Side chain by side chain: a minibinder for a polyketide cyclase/dehydrase

A proline sits in a loop of our target, a bacterial polyketide cyclase/dehydrase, with side chains from two helices of a 92-residue minibinder gathered around it.

Target sequence: MALETTHVSISIARPAADVYAYASDPRNLPHWAAGLSSDIREVDGRWVAASPMGQVFVEFTPTNELGVLDHHVTLPNGETVYNPVRVIPDGAHSEVVFTLRRREGMLKEEFRKDAESVAADLAQLKQLLEKVALT

Starting binder: SPEEEARATDEDLEALERAIERFEAEAIRKYERGELTEEEAKEFFYRDLLGLADSLPPPKARRFGGHMSYIAVMFRAALARARERKARRQGR

Predicted structure:
């Protein structure tokens, strides 16, 4: 079935609603997601970003009250990848969880590098949300 | 400066894209020539990809490191298309 799954998570000292409001806005991606968008823009209701593979499109699950930040990434060849991401309430804090799955044939070291990059992105999100009051 | 950083970033992304395309083309060519099985072509490609990732200085490694599974999806699709081409040639 799945070769290997890991959950990369971080605790953020802000209420889930605040974390969701910030993270669900694609215009905030350049502030914390180094691997997905160095230059993001909206085109026909989809968000376009540059990547080492070429141009990708990102589409988020519609705004919701369940903390769902799941999104699809459309690659230059037309294939799509689904990334499950959740904001989970923990009292006055939140836990953000990004679920990663190792693809068939992918080396464990490559999978580890993906996980490390996601962890760094979540750490940046935490830093931004904990240091600055949201407007 | 932000302009210099942006330009370097674009050039870095283009260089990475070209390298990945070369790795893919090499693995697919070897598969189509019968030099590699489908499974061996996957291993060949992923070892090249890992070598690239390990060779990058930290700033580039940070940007590259989050894309391994996406690249895998793209390669698997390219290999599937190559398998279909091979099958059609055998059916002629």
């Amino acid at each position: 079935m799945a070769l290997e799954t890991t959950h990369v998570s971080i605790s953020i000292a802000r209420p889930a609603a605040d974390v969701y409001a910030y993270a669900s806005d694609p215009r905030n991606l350049p502030h914390w997601a180094a691997g997905l968008s160095s230059d993001i823009r909206e085109v026909d209701g989809r968000w376009v970003a540059a990547s080492p593979m070429g141009q990708v499109f990102v589409e988020f699950t519609p705004t919701n009250e369940l903390g769902v930040l799941d999104h699809h990434v459309t690659l230059p060849n037309g294939e799509t990848v689904y990334n499950p991401v959740r904001v989970i309430p923990d009292g006055a804090h939140s836990e953000v969880v990004f679920t990663l799955r190792r693809r068939e044939g992918m080396l464990k070291e490559e999978f580890r590098k993906d996980a490390e990059s996601v962890a760094a992105d979540l750490a940046q999100l935490k830093q931004l949300l904990e240091k600055v009051a949201l407007t | 400066s932000p302009e210099e950083e942006a330009r370097a970033t674009d050039e870095d992304l283009e260089a990475l894209e070209r390298a990945i395309e070369r790795f893919e083309a090499e693995a697919i060519r070897k598969y189509e020539r019968g030099e590699l099985t489908e499974e061996e072509a996957k291993e060949f490609f992923y070892r090249d990809l890992l070598g690239l990732a390990d060779s990058l200085p930290p700033p580039k490694a940070r940007r590259f490191g989050g894309h391994m599974s996406y690249i895998a999806v793209m390669f698997r699709a390219a290999l599937a298309r190559a398998r279909e081409r091979k099958a059609r040639r055998q059916g002629r």

That proline is Pro52, and the binder meets it with helices 2 and 4, while helix 3 lies along a charged target helix. All structures and mutation effects here come from computational prediction, with nothing measured. Each variant mutates the reference, the best binder so far, and is compared with it.

Variant 1. Problem: Is Leu50Tyr good or bad for binding? Solution: Good, by prediction. In helix 3, leucine touches the target's Glu109, Glu110 and Lys113. Tyrosine gives up Glu110, but binder Tyr46 gains a hydrogen bond there, and binder Lys42 gains one to the target's Gly105 backbone. A more polar side chain may suit this charged surface. This becomes the reference.

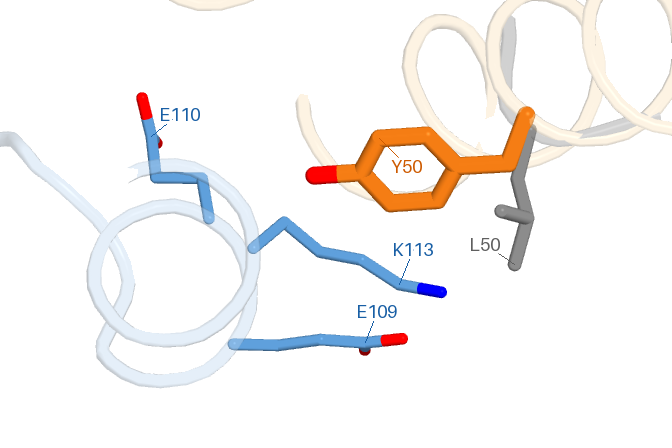
Leu50Tyr beside target Glu109, Glu110 and Lys113, with the old side chain gray, the new one orange and target residues blue. Dashes in these pictures mark polar contacts in a single prediction; the text counts only contacts that most of the models share.

Variant 2. Problem: Does Gly66Leu make binding tighter, looser or the same? Solution: Far looser, as modelled. The helix 4 glycine only grazes target Ala34 and Ser117, whereas leucine presses against both. There is probably too little room for it.

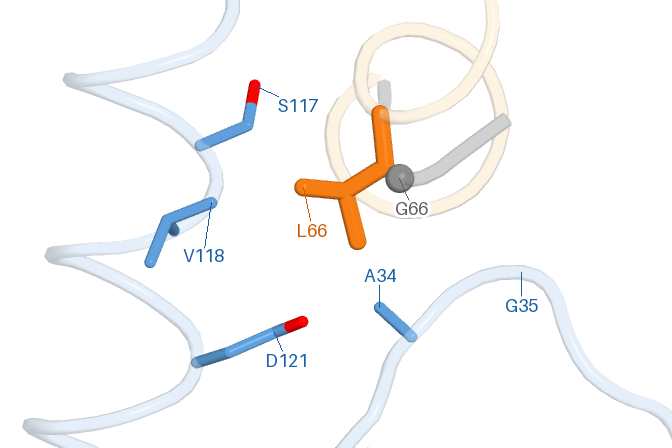
Gly66Leu near target Ala34, Gly35 and Ser117.

Variant 3. Problem: Is Arg63Leu a good idea or a bad one? Solution: A bad one; predicted binding drops. This helix 4 position loses its backbone hydrogen bond with target Gly35, and binder His67 loses its bond to that glycine too. Leucine merely brushes the loop and may seat it less well.

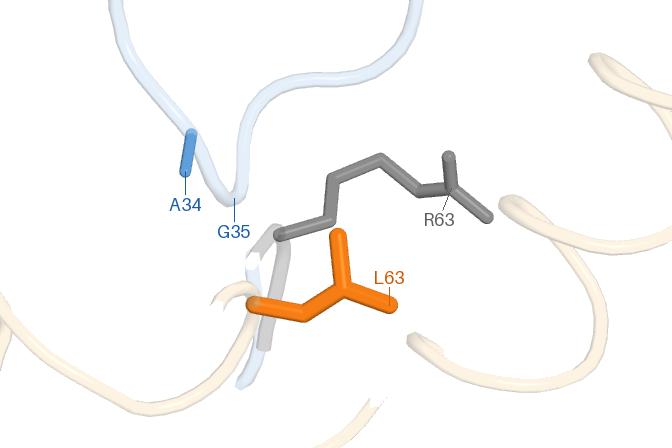
Arg63Leu near target Ala34 and Gly35.

Variant 4. Problem: What is Ala72Met likely to do to binding? Solution: Enhance it, the prediction says. Both side chains touch target Glu110 from helix 4, but long, flexible methionine plausibly fills the space better. Nearby, binder Glu43 gains contact with target Leu107, though binder Tyr46 loses its hydrogen bond. Met72 joins the reference.

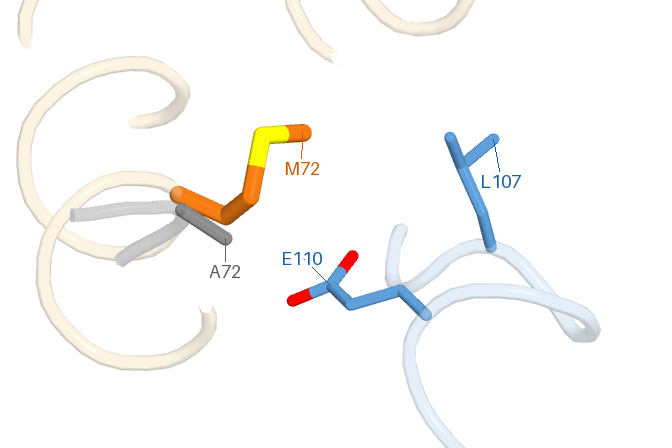
Ala72Met beside target Leu107 and Glu110.

Variant 5. Problem: Good or bad for binding: Met72Val? Solution: Very bad, as computed. Valine still touches target Glu110, but the binder's Lys42, Arg62 and Arg76 lose contact with target Leu107, Ala34 and Gly105, respectively. Its short, branched shape may fit this helix poorly.

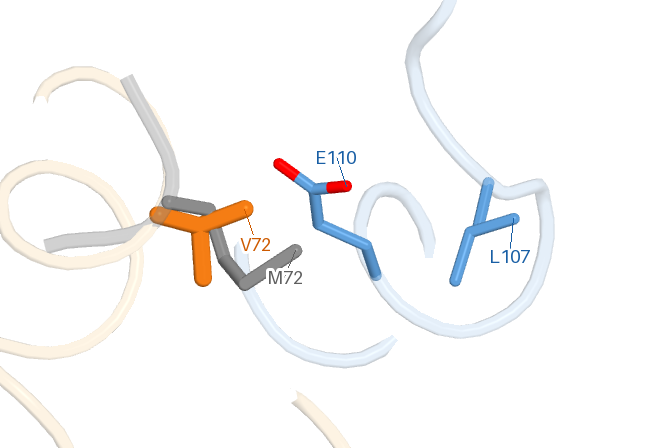
Met72Val beside target Leu107 and Glu110.

Variant 6. Problem: What is the verdict on Val73Gln: tighter, looser or the same? Solution: About the same predicted binding. The helix 4 valine rests on target Leu75, Glu79 and Val81. Glutamine keeps only Leu75, so the other contacts seem dispensable. As with any tie, the reference stays.

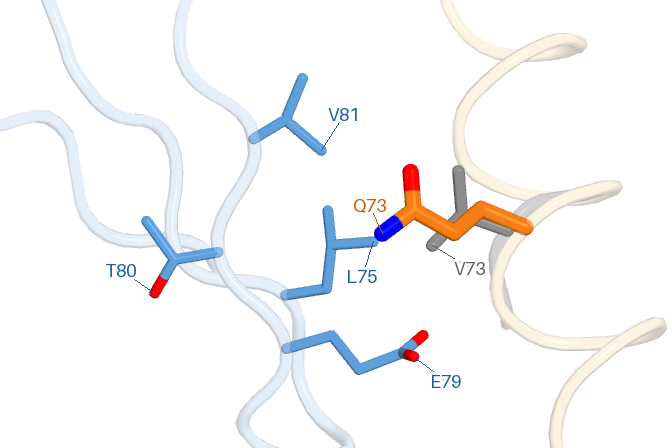
Val73Gln against target Leu75, Glu79 and Val81.

Variant 7. Problem: Is Glu17Asp with Ala77Ser a good idea or a bad one? Solution: Neither, really; modelled binding holds steady. In helix 2, Asp17 trades packing against target Pro52 and Met53 for a backbone hydrogen bond with Pro52. In helix 4, Ser77 hydrogen-bonds to target Glu79, which alanine simply touched. Such bonds compete with water, perhaps leaving little net gain.

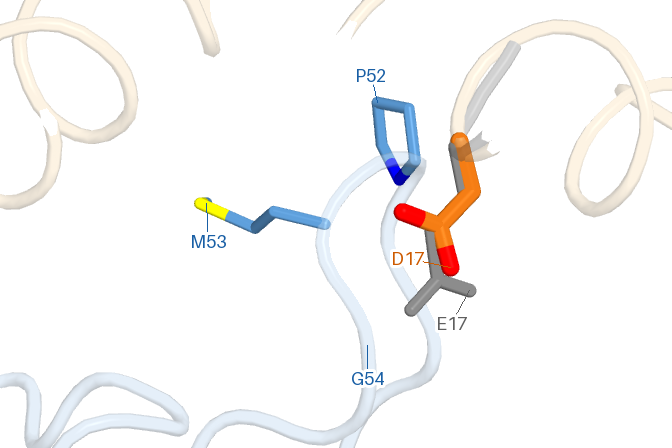
Glu17Asp beside target Pro52, Met53 and Gly54.

Variant 8. Problem: What should Tyr70Arg do to binding? Solution: It is predicted to diminish it greatly. From helix 4, tyrosine lies against the target's Met53, Val73, Leu75 and Val81 and hydrogen-bonds to its Asn83. Arginine loses both valines and Asn83 and forms a salt bridge with target Glu79, and the binder shifts position. This greasy patch probably accommodates charge poorly.

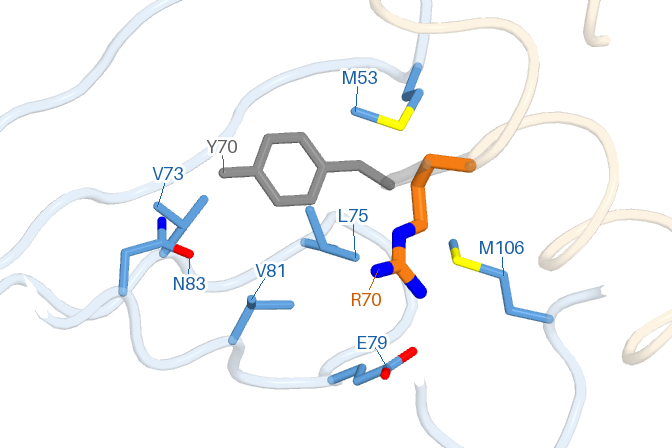
Tyr70Arg among target Met53, Leu75, Glu79, Val81 and Asn83.

Variant 9. Problem: Are Leu13Ile and Tyr46Leu together good or bad? Solution: Neither, for predicted binding. In helix 2, Ile13 keeps target Ser51 but loses Ala50 and Pro52. In helix 3, Leu46 keeps target Glu110 but loses Leu107 and Glu109. Binder Tyr50 picks up Glu109, which may partly compensate.

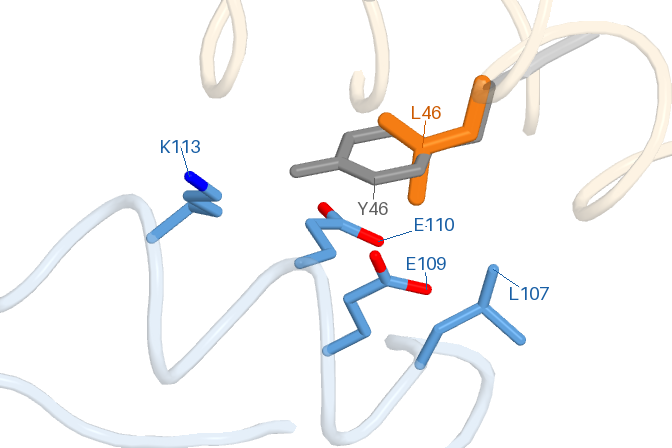
Tyr46Leu near target Leu107, Glu109 and Glu110.

Variant 10. Problem: Tighter, looser or the same with Tyr46His? Solution: Much the same, as computed. Histidine preserves the contacts with target Leu107, Glu109 and Glu110, so a smaller ring appears sufficient.

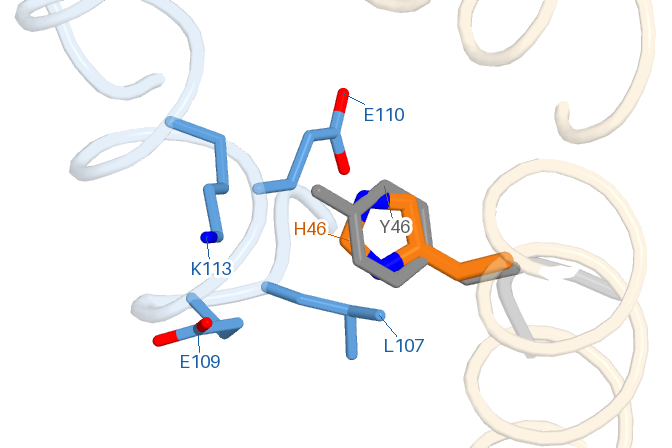
Tyr46His near target Leu107, Glu109 and Glu110.

Variant 11. Problem: How about Glu43Ser, good idea or bad? Solution: Neither; expected affinity hardly moves. The helix 3 glutamate leans on target Leu107, which serine scarcely reaches. That contact seems to contribute little.

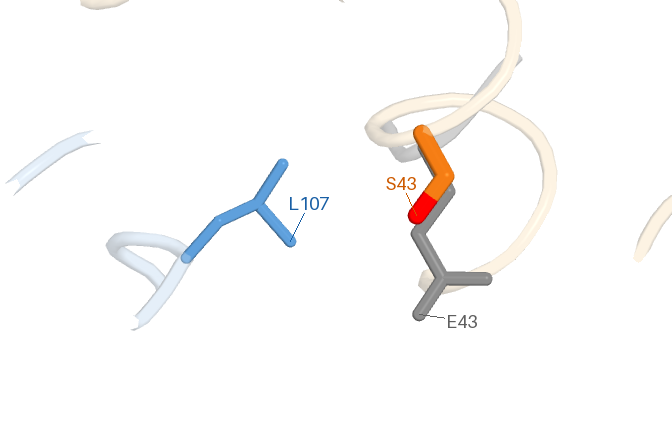
Glu43Ser beside target Leu107.

Variant 12. Problem: What are Ala8Leu and Tyr46Phe likely to do? Solution: Enhance binding, by prediction. Phe46 keeps tyrosine's partners and adds target Lys113, while loop position 8 has no lasting target contact before or after. Binder Glu3 and Arg63 gain hydrogen bonds to the target's His31 and Pro30 backbone, respectively. Neither mutation can take sole credit, and both enter the reference.

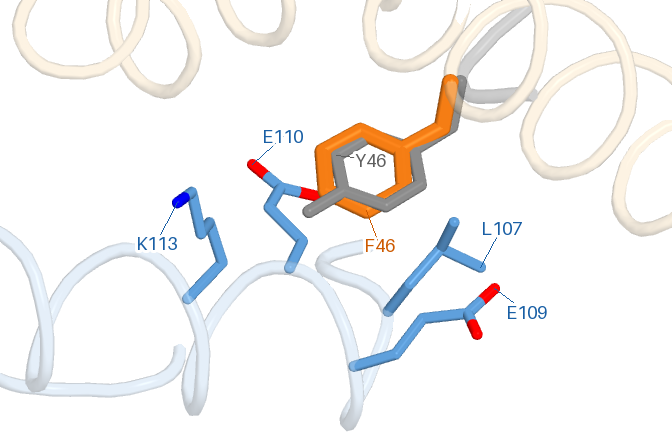
Tyr46Phe near target Leu107, Glu109, Glu110 and Lys113.

Variant 13. Problem: Good or bad for binding: Tyr50Gln with Tyr70Leu? Solution: Neither, as modelled. Gln50 exchanges contact with target Lys113 for a hydrogen bond to Glu109. Leu70 loses the target's Val73 and Asn83 but still covers Met53, Leu75 and Val81, suggesting that hydrophobic cover matters more there than tyrosine's hydrogen bond.

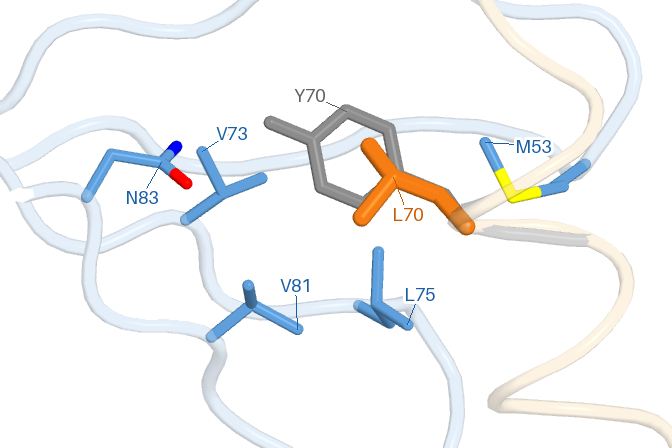
Tyr70Leu among target Met53, Val73, Leu75, Val81 and Asn83.

Variant 14. Problem: Does Phe46Tyr tighten binding, loosen it or leave it alone? Solution: Predicted binding stays about level. Restoring the hydroxyl costs only the contact with target Lys113. Phenylalanine alone therefore seems not to account for variant 12, and direct contacts cannot explain any help from binder Leu8.

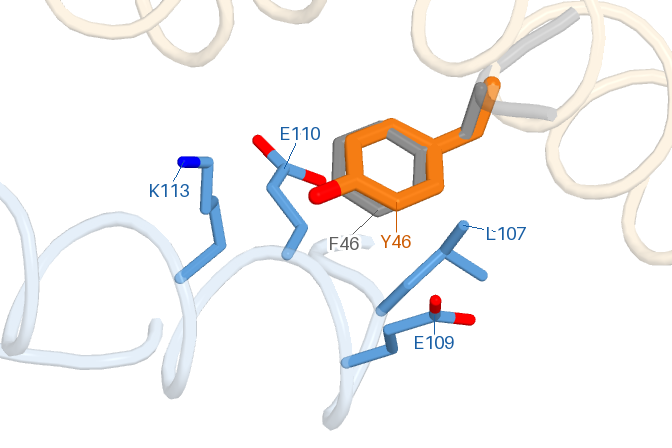
Phe46Tyr near target Leu107, Glu109, Glu110 and Lys113.

Variant 15. Problem: Is Glu39Ile a good idea or a bad one? Solution: Neither; computed binding holds steady. The helix 3 glutamate only skims target Leu107, and isoleucine finds no steady partner. Binder Phe46 and Arg63 lose contact with target Leu107 and Ser37, respectively, at no evident cost.

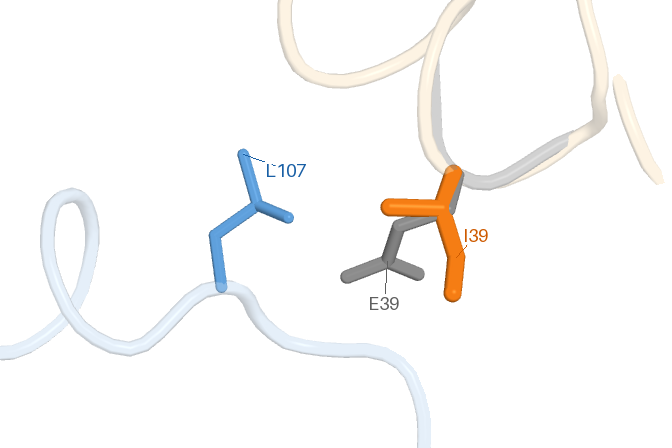
Glu39Ile near target Leu107.

Variant 16. Problem: What will Tyr50Glu plus Arg63Glu do to binding? Solution: Likely nothing, the prediction says. Glu50 forms a salt bridge with target Lys113 but approaches the like-charged Glu109, effects that may cancel. Glu63 exchanges target Pro30, Ala34 and Ser37 for a backbone hydrogen bond with Gly35, a hold on the loop that leucine lacks in variant 3.

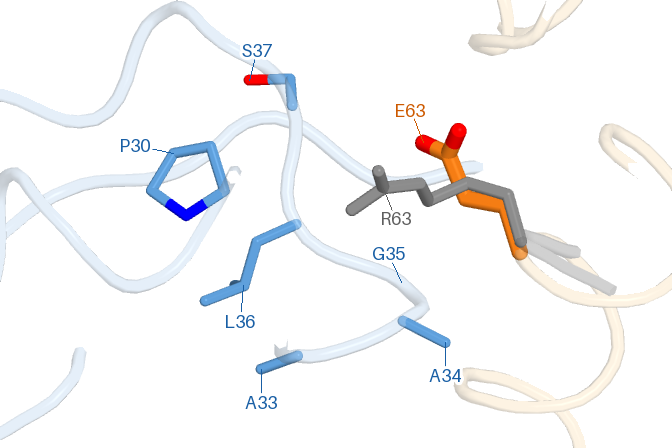
Arg63Glu beside target Pro30, Ala34, Gly35 and Ser37.

Variant 17. Problem: Is Arg62Met good or bad for binding? Solution: Neither, by prediction. The helix 4 arginine makes a salt bridge with target Asp121 and a hydrogen bond to the Ala120 backbone. Methionine loses both and just grazes target Ala34. The contacts do not explain why this costs so little.

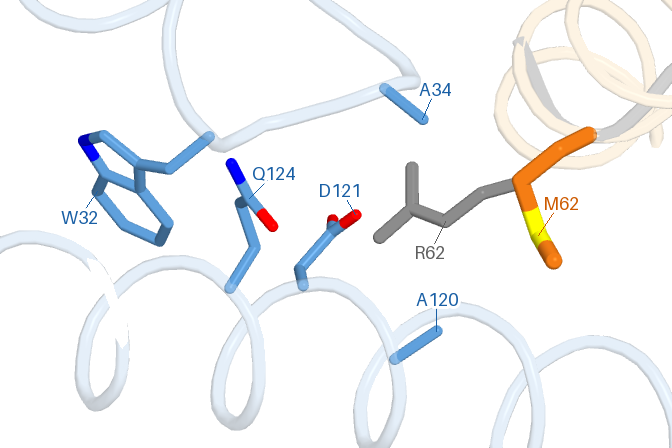
Arg62Met near target Ala34, Ala120 and Asp121.

The best design is variant 12, which carries Ala8Leu, Tyr46Phe, Leu50Tyr and Ala72Met. Its interface is confidently modelled, and it is predicted to bind far better than the start.

Final binder: SPEEEARLTDEDLEALERAIERFEAEAIRKYERGELTEEEAKEFFFRDLYGLADSLPPPKARRFGGHMSYIMVMFRAALARARERKARRQGR

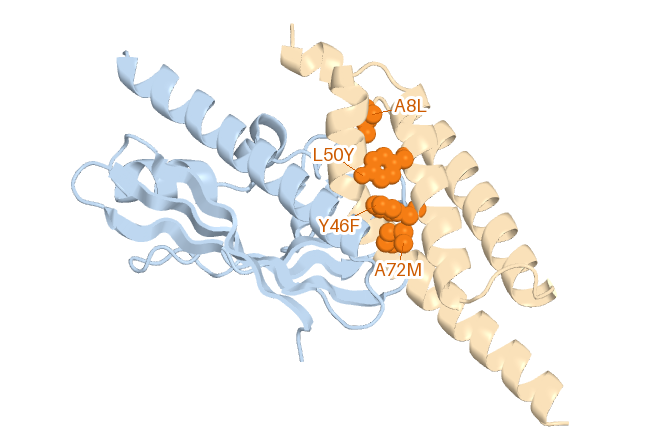
The final complex, with the target pale blue, the binder pale orange and side chains that differ from the start as orange spheres.

So what does this target want? The predictions are most sensitive along binder helix 4. They favor tiny glycine at 66, long methionine at 72, and a hydrophobic side chain at 70 to cover target Met53, Leu75 and Val81. At 63 they favor a residue that stays hydrogen-bonded to the target's backbone. Binder Leu13, Leu16, Ile20, Phe64 and His67 surround target Pro52, although that cluster goes largely untested.

On binder helix 3, the predictions favor tyrosine over leucine at 50, with glutamine and glutamate tolerated in paired mutations. Position 46 accepts several rings, and the swaps at 39 and 43 matter little. What the predictions warn against is bulk at 66, arginine at 70, valine at 72 and, less severely, leucine at 63.